# Swaps in an antibody Fv against a Micromonosporaceae secreted protein

The target is a secreted protein from Micromonosporaceae: MSGMRRLAYAAATTLLALGGTAIATTPAQAAPPGCWYGDGHYQQAGGFITGYRYWFCEDGNDIPLSVSVQRYLSPGVYETVASGSGEATYYCGGTAYNVYRTTGTSDFAILCS

The starting Fv, numbered sequentially along each chain: VH: EVQLVESGPGLVQPSQSLSITCTVSGFSLENQKIHWVRQSPGKGLEWLGVIGGSGKAFYNAAFISRLSITKDNSKSQVFFKMNSLQPNDTAVYYCDRMGPPFHDQGYWGQGTLVTVSA VL: DVLMTQSPLSLPVSLGDQASISCRSSQTLLDSDGNNRLEWYLQKPGQSPKLLIYKMSNRDYGVPDRFSGSGSGTDFTLKISRVEAEDLGVYYCFQRYKAPFTFGGGTKLEIK

The two are predicted to dock like this:
Amino acid sequence: MSGMRRLAYAAATTLLALGGTAIATTPAQAAPPGCWYGDGHYQQAGGFITGYRYWFCEDGNDIPLSVSVQRYLSPGVYETVASGSGEATYYCGGTAYNVYRTTGTSDFAILCS
Amino acid sequence: EVQLVESGPGLVQPSQSLSITCTVSGFSLENQKIHWVRQSPGKGLEWLGVIGGSGKAFYNAAFISRLSITKDNSKSQVFFKMNSLQPNDTAVYYCDRMGPPFHDQGYWGQGTLVTVSA
Amino acid sequence: DVLMTQSPLSLPVSLGDQASISCRSSQTLLDSDGNNRLEWYLQKPGQSPKLLIYKMSNRDYGVPDRFSGSGSGTDFTLKISRVEAEDLGVYYCFQRYKAPFTFGGGTKLEIK
């Protein structure tokens, strides 16, 4: 677990330096009052990738937004591998090196196929 | 009585990880947002991230590559972990429950000083 | 990110003076409900910051009425009508409009 995570992070750092750029995909609608837009992801090499996307609200009633996990295929071309409301999880079928993004986030590299 | 108390290591060596536990009392974490802020002489107050009632965290982009915030509602604890510390990460670290309009008063912990040796 | 610029950096006063502290944001803080998501904090030496003003002009519970906040969109002011000794410390503005949330650089209110 720790060794695979370290390798994935090193590879991710290299690929980020080479230049995937996330375009922030803040929803076109204005935020509901007292809420702000937030997105992110978390993952485990060889296991899963989860993206999440919400209006985060001060009253604690966060509003889920559409989110997907996308695999990079070529410049400007991604395939959706998971989607959902509020969060989406892709379960890795193997440990081959790939580049992913989640809605609103920058590209990252991970041992996940 | 609402309280937040940070517990951290004090001294950290360069390149190592920082772990801080925020223990809360007087309210349930189940539907509350807990924010993390640090204060340093060089950079002042910096918002680091927040964990919501659902357990999802949102991070300041400047820290996202090395920061993880998690929690355990049953223990009333929030866990802050930051990797790859450098001397300029020396700061007082706070957890807080921000105040109005959602709460009648904002509550900050007293903070914990973390020193990263030069 | 939303940049928050405070002025002055230091504000020497005599007790009883009126004090005025400015904060400017790099974009509007006006939310869709008509509220400006701007807060003011006071940090006294050795203490955590304490909330004074939320939503630009609302005093937090227990905050004396000599404190008032005002502004529009991107320009905000905290005024203290008669400075008392317990008002001394560093004042921070803080935007809660857009993550990452950001603080101003601080204004130190001190006795000249």
């Amino acid at each position: 677990m720790s060794g695979m995570r370290r390798l994935a992070y090193a590879a991710a750092t290299t690929l980020l330096a080479l230049g995937g750029t996330a375009i922030a995909t803040t929803p076109a609608q204005a935020a509901p009052p007292g809420c702000w837009y937030g997105d992110g992801h978390y993952q485990q090499a060889g296991g899963f990738i989860t993206g999440y996307r919400y209006w985060f609200c001060e009253d604690g009633n966060d509003i889920p937004l559409s989110v997907s996990v996308q695999r990079y295929l070529s410049p400007g071309v991604y395939e959706t591998v998971a989607s959902g409301s509020g969060e989406a999880t892709y379960y890795c079928g193997g440990t081959a090196y790939n580049v992913y993004r989640t809605t609103g986030t920058s590209d990252f590299a991970i041992l996940c196929s | 009585e609402v309280q937040l108390v940070e517990s951290g290591p004090g001294l950290v060596q360069p390149s190592q990880s920082l772990s801080i536990t925020c223990t809360v009392s007087g309210f349930s974490l189940e539907n509350q947002k807990i924010h993390w802020v640090r204060q340093s002489p060089g950079k002042g107050l910096e918002w680091l991230g927040v964990i919501g009632g659902s357990g999802k965290a949102f991070y300041n982009a400047a820290f996202i590559s090395r920061l993880s915030i998690t929690k355990d509602n049953s223990k009333s604890q929030v866990f802050f972990k930051m990797n790859s510390l450098q001397p300029n990460d020396t700061a007082v670290y706070y957890c807080d429950r921000m105040g109005p309009p959602f709460h009648d008063q904002g509550y900050w912990g007293q903070g914990t000083l973390v020193t990263v040796s030069a | 990110d939303v940049l928050m610029t405070q002025s002055p950096l230091s504000l020497p006063v005599s007790l009883g003076d009126q004090a005025s502290i400015s904060c400017r944001s790099s974009q509007t803080l006006l939310d869709s409900d008509g509220n400006n998501r701007l807060e003011w904090y006071l940090q006294k030496p050795g203490q955590s910051p304490k909330l004074l003003i939320y939503k630009m002009s609302n005093r937090d519970y227990g905050v004396p009425d000599r404190f008032s906040g005002s502004g529009s969109g991107t320009d905000f002011t905290l005024k203290i009508s008669r400075v008392e000794a317990e008002d001394l410390g560093v004042y921070y503005c803080f935007q809660r409009y857009k993550a990452p949330f950001t603080f101003g650089g601080g204004t130190k209110l001190e006795i000249k």

Every statement about binding rests on a predicted interface, so structures and outcomes alike are computed rather than measured.

## Variant 1

Q: Heavy Val50 grazes target Trp36, and light Asp33 rests against target Pro33. How does a variant with heavy Val50→Gly and light Asp33→Gln compare with the starting design, the initial reference?

A: It comes out behind in the prediction, and neither swap is kept. No reliable pose emerges, so the contacts cannot show which swap is responsible.

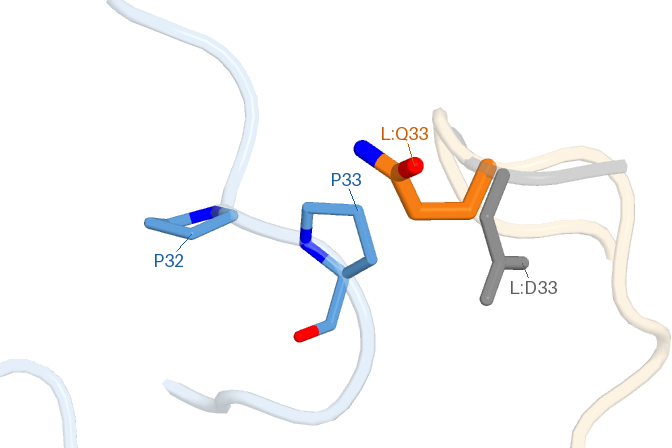
Light Asp33→Gln is overlaid on the reference pose near target Pro32 and Pro33, with the old side chain gray, the new one orange and the target blue. The close-ups each come from a single predicted structure, whose polar contacts are dashed; the text follows the consensus of the predictions, so the two can differ.

## Variant 2

Q: The backbone of heavy Ala57 hydrogen-bonds to target Tyr52, while light Asp33 lies against target Pro33. What follows from heavy Ala57→Ile with light Asp33→Met?

A: The pair is predicted to impair binding, and the reference stands. The complex is too uncertain to interpret. Both variants so far replace light Asp33, but each has another swap that could explain the setback.

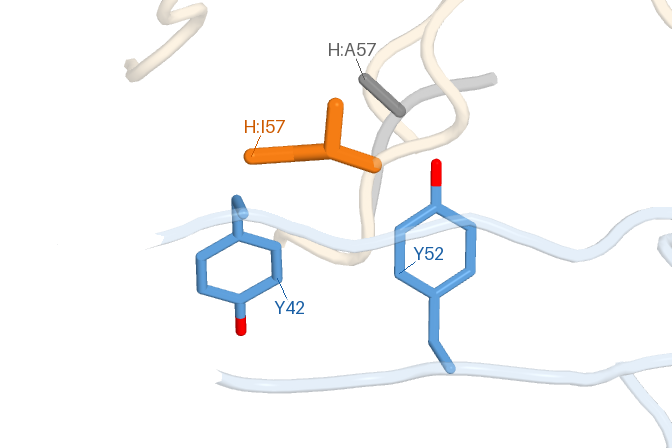
Heavy Ala57→Ile is shown with target Tyr42 and Tyr52.

## Variant 3

Q: Heavy Ala57, in CDR-H2, meets target Tyr52 through a backbone hydrogen bond. What does heavy Ala57→Pro do?

A: It is predicted to improve binding greatly, and this variant becomes the reference. Proline keeps the bond and also packs against target Tyr52. The pose shifts: the backbones of heavy Gly53 and Ser54 bond to target Asp62, and heavy Ser54 meets target Tyr54. Heavy Lys33 leaves target Phe56, and heavy Phe58 leaves target Asp39. Proline's ring probably helps by offering the tyrosine a nonpolar surface and stiffening the loop in a suitable shape.

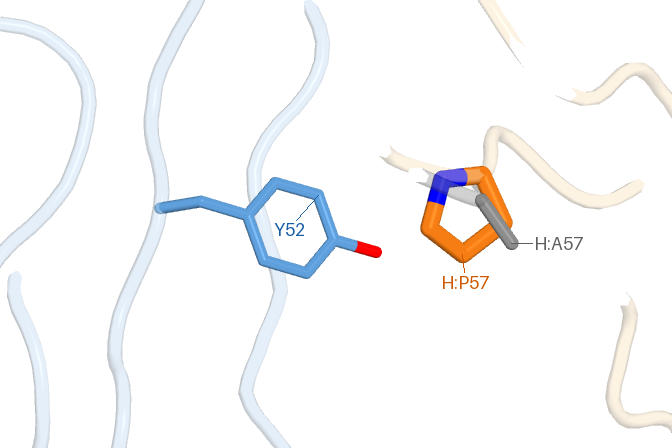
Heavy Ala57→Pro appears beside target Tyr52.

## Variant 4

Q: Light Arg37 in CDR-L1 and light Arg96 in CDR-L3 each form a salt bridge with target Glu58. What happens with light Arg37→Lys and light Arg96→Lys?

A: The variant comes out far behind in the prediction and is dropped. There is no dependable pose to inspect. Lysine keeps the positive charge, so arginine's reach or its broad hydrogen-bonding tip may matter at one or both positions.

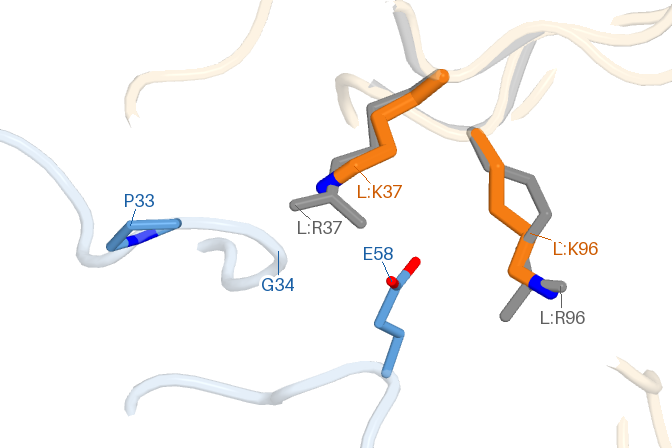
Light Arg37→Lys and Arg96→Lys are overlaid on the reference pose near target Pro33, Gly34 and Glu58.

## Variant 5

Q: Heavy Phe58, in CDR-H2, lies against target Trp36, Gly38 and Phe56. How does heavy Phe58→Ile fare?

A: Predicted binding is about the same, so phenylalanine stays. Isoleucine retains target Gly38 and Phe56 and trades Trp36 for Asp39. Heavy Lys33 loses target Glu58, heavy Gly53 its bond to target Asp62, and heavy Ser54 its packing with target Tyr54. A branched nonpolar side chain apparently serves about as well as a ring here.

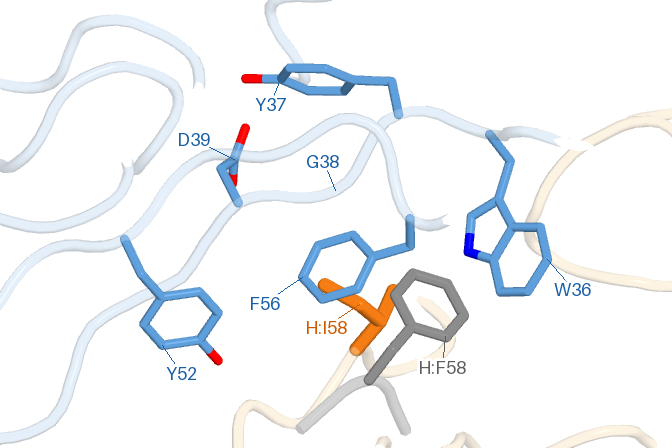
Heavy Phe58→Ile is drawn among target Trp36, Gly38, Asp39 and Phe56.

## Variant 6

Q: The backbone of heavy Gly53 bonds to target Asp62, and heavy Pro57 both bonds to and packs against target Tyr52. What comes of heavy Gly53→Arg with heavy Pro57→Ala?

A: Together they are predicted to impair binding, and neither is kept. Arginine hydrogen-bonds to target Asn61 and the Asp59 backbone and touches Gly60, but heavy Lys33 loses target Cys57 and Glu58. Alanine keeps only the backbone bond to target Tyr52. Undoing the proline could explain the decline, so arginine's own effect remains unknown.

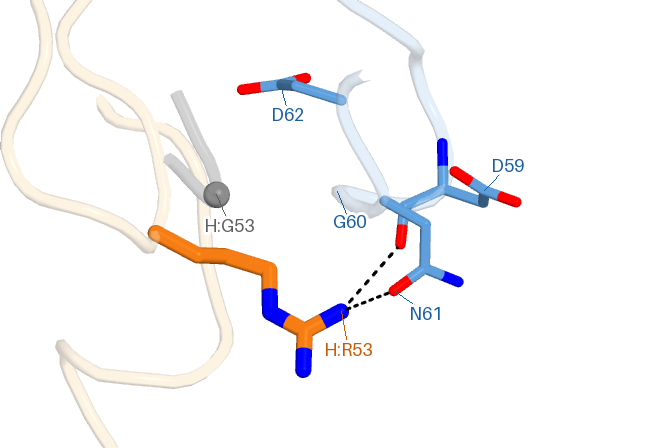
Heavy Gly53→Arg is shown with target Asp59, Gly60, Asn61 and Asp62.

## Variant 7

Q: Heavy Asn31, in CDR-H1, just brushes target Gly60. Heavy Lys56, in CDR-H2, lies along target Tyr52, Tyr54 and Phe56, hydrogen-bonds to Tyr42 and forms a salt bridge with Glu87. What is the effect of heavy Asn31→Asp with heavy Lys56→Gln?

A: The swaps are predicted to impair binding severely, leaving the reference in place. The variant cannot be placed reliably on the target. Both swaps make the binder more negative, which may suit this acidic site poorly, but their effects cannot be separated.

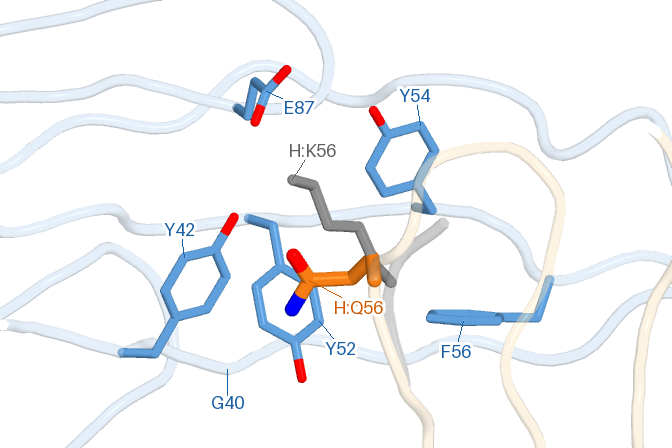
Heavy Lys56→Gln is overlaid on the reference pose among target Tyr42, Tyr52, Tyr54, Phe56 and Glu87.

## Variant 8

Q: Heavy Ser54, in CDR-H2, touches target Tyr54 and bonds to target Asp62 through both backbone and side chain. How does heavy Ser54→Lys compare?

A: It comes out behind in the prediction, so serine stays. Lysine finds no lasting partner, and the pose shifts. Despite some new contacts elsewhere, heavy Gly53 loses target Asp62, heavy Lys56 loses target Tyr54, and heavy Phe58 loses target Phe56. A small hydrogen-bonding side chain seems to fit better than a long positive one, even beside an aspartate.

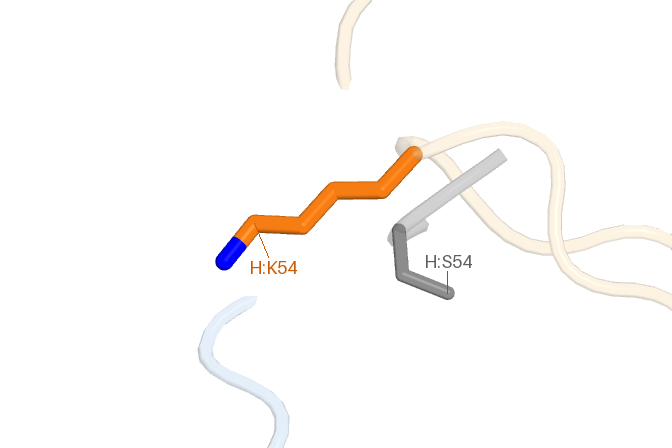
Heavy Ser54→Lys is shown with the reference binder laid onto the variant's pose and no target residue near enough to draw.

## Variant 9

Q: Heavy Pro100, in CDR-H3, has no consistent target contact, and light Ala99, in CDR-L3, touches target Trp36. What do heavy Pro100→Asn and light Ala99→Pro do?

A: They are predicted to improve binding, and both enter the reference. Asparagine reaches target Asp59, while the new proline stays against target Trp36. Heavy Gly53 loses its bond to target Asp62, and heavy Phe102 and light Arg96 let go of target Glu58. The gain may reflect the added contact, a stiffer CDR-L3, or both.

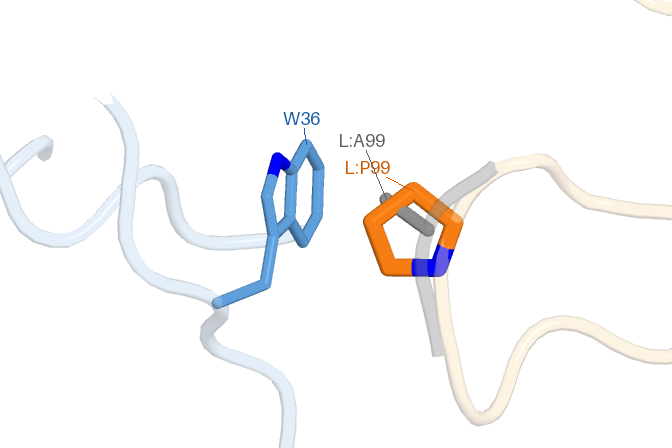
Light Ala99→Pro appears beside target Trp36.

## Variant 10

Q: Heavy Lys56 still spans target Tyr52, Tyr54 and Phe56, bonding to Tyr42 and pairing with Glu87. What happens with heavy Lys56→Asn?

A: The prediction comes out roughly level, and lysine is retained. Asparagine only touches target Tyr52 and hydrogen-bonds to target Glu87, while heavy Ser54 loses target Asp62. The contacts do not explain why this costs so little, but the lysine's salt bridge appears dispensable.

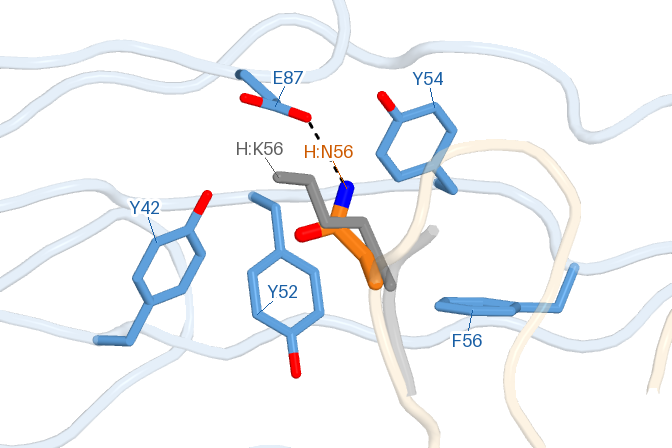
Heavy Lys56→Asn is drawn with target Tyr42, Tyr52, Tyr54, Phe56 and Glu87.

## Variant 11

Q: Heavy Phe58 covers target Trp36, Gly38 and Phe56. What does heavy Phe58→Trp change?

A: Predicted binding hardly moves, and the reference holds. Tryptophan keeps target Trp36 and Phe56, gives up Gly38 and bonds to the Tyr37 backbone. Heavy Lys33 regains target Phe56, and heavy Gly53 regains target Asp62. Together with the isoleucine result, this suggests that several hydrophobic shapes fit and that extra contacts need not bring a gain.

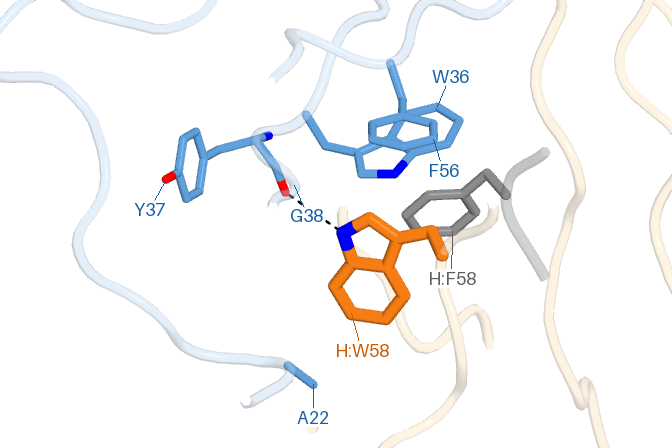
Heavy Phe58→Trp is shown with target Trp36, Tyr37, Gly38 and Phe56.

## Variant 12

Q: Light Arg37 holds a salt bridge to target Glu58. How does light Arg37→Tyr fare?

A: It about ties with the reference in the prediction and is not adopted. Tyrosine only skims target Gly34 and Glu58, but light Arg96 resumes its bridge to that glutamate. Heavy Gly53 regains target Asp62, while heavy Asn100 loses target Asp59. One arginine may cover for the other, which would fit the decline when both become lysine.

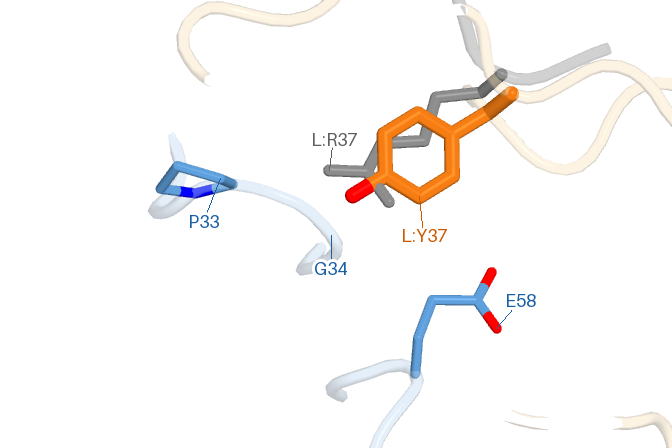
Light Arg37→Tyr appears with target Pro33, Gly34 and Glu58.

## Variant 13

Q: Light Asp31, in CDR-L1, touches target Pro33 and hydrogen-bonds to the backbone of target Gly34. What follows from light Asp31→Gln?

A: This variant comes out ahead in the prediction and becomes the reference. Glutamine keeps the bond to target Gly34 without the Pro33 contact, and heavy Gly53 bonds to target Asp62 again. A longer, neutral side chain may make the bond more comfortably while removing negative charge near an acidic site.

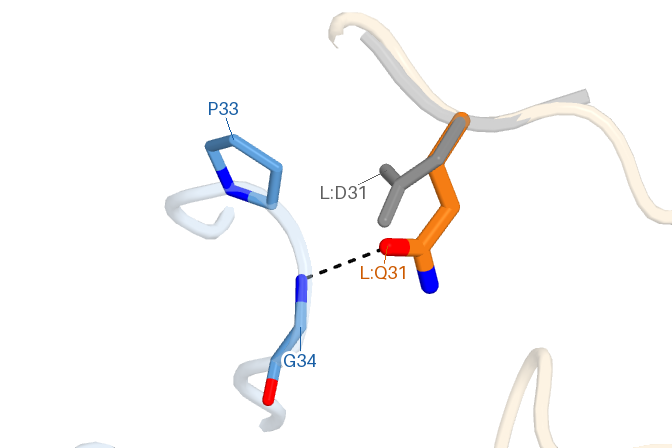
Light Asp31→Gln is drawn beside target Pro33 and Gly34.

## Variant 14

Q: Heavy Lys56 engages target Tyr42, Tyr52, Tyr54, Phe56 and Glu87, and light Gln31 bonds to target Gly34. What results from heavy Lys56→Tyr with light Gln31→Asp?

A: The combination is predicted to impair binding and is set aside. Tyrosine packs against the same residues, with a hydrogen bond to target Glu87 replacing the salt bridge and none to Tyr42. Aspartate keeps target Gly34 and regains Pro33. The pose shifts, returning light Arg96 to target Glu58 but parting heavy Pro57 from target Tyr52. The bulky ring may displace the proline, though reversing the glutamine swap could itself explain the decline.

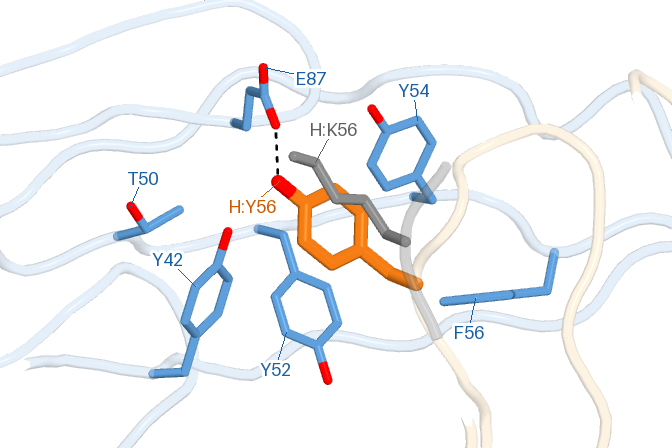
Heavy Lys56→Tyr is shown among target Tyr42, Tyr52, Tyr54, Phe56 and Glu87.

## The final design

Variant 13 is the overall best, far ahead of the start in the prediction and with a confidently modelled interface. It carries heavy Ala57→Pro, heavy Pro100→Asn, light Asp31→Gln and light Ala99→Pro.

Its sequence: VH: EVQLVESGPGLVQPSQSLSITCTVSGFSLENQKIHWVRQSPGKGLEWLGVIGGSGKPFYNAAFISRLSITKDNSKSQVFFKMNSLQPNDTAVYYCDRMGNPFHDQGYWGQGTLVTVSA VL: DVLMTQSPLSLPVSLGDQASISCRSSQTLLQSDGNNRLEWYLQKPGQSPKLLIYKMSNRDYGVPDRFSGSGSGTDFTLKISRVEAEDLGVYYCFQRYKPPFTFGGGTKLEIK

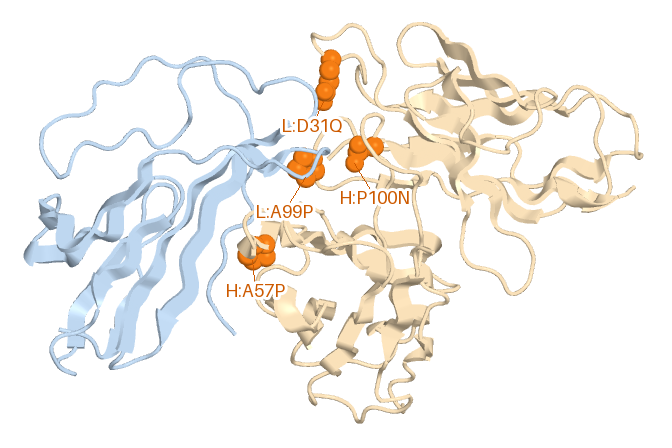
The whole final complex shows the target in pale blue, the binder in pale orange and the side chains that differ from the start as orange spheres.

## What this target wants

The predictions favor a CDR-H2 fitted against the target's aromatic strands. The clearest preference is proline at heavy 57, against target Tyr52. Small, polar heavy Ser54 suits target Asp62. Heavy 58 accepts phenylalanine, isoleucine or tryptophan, and heavy 56 accepts lysine or asparagine facing target Glu87.

At the target's acidic loop, the favored design pairs heavy Lys33 with target Asp62 and a light-chain arginine with target Glu58. Target Trp36 is covered by heavy Lys33 and Phe58 and by light Pro99 and Phe101, although heavy Lys33 and light Phe101 are never varied. Glutamine is preferred to aspartate at light 31, beside target Gly34. Heavy Asn100, at target Asp59, and light Pro99 are supported only as a pair.

The predictions argue against lysine at heavy 54 and against lysines at both light 37 and 96. Less certainly, since the evidence comes from paired swaps, they also discourage replacing light Asp33 or making the heavy-chain loops markedly more negative.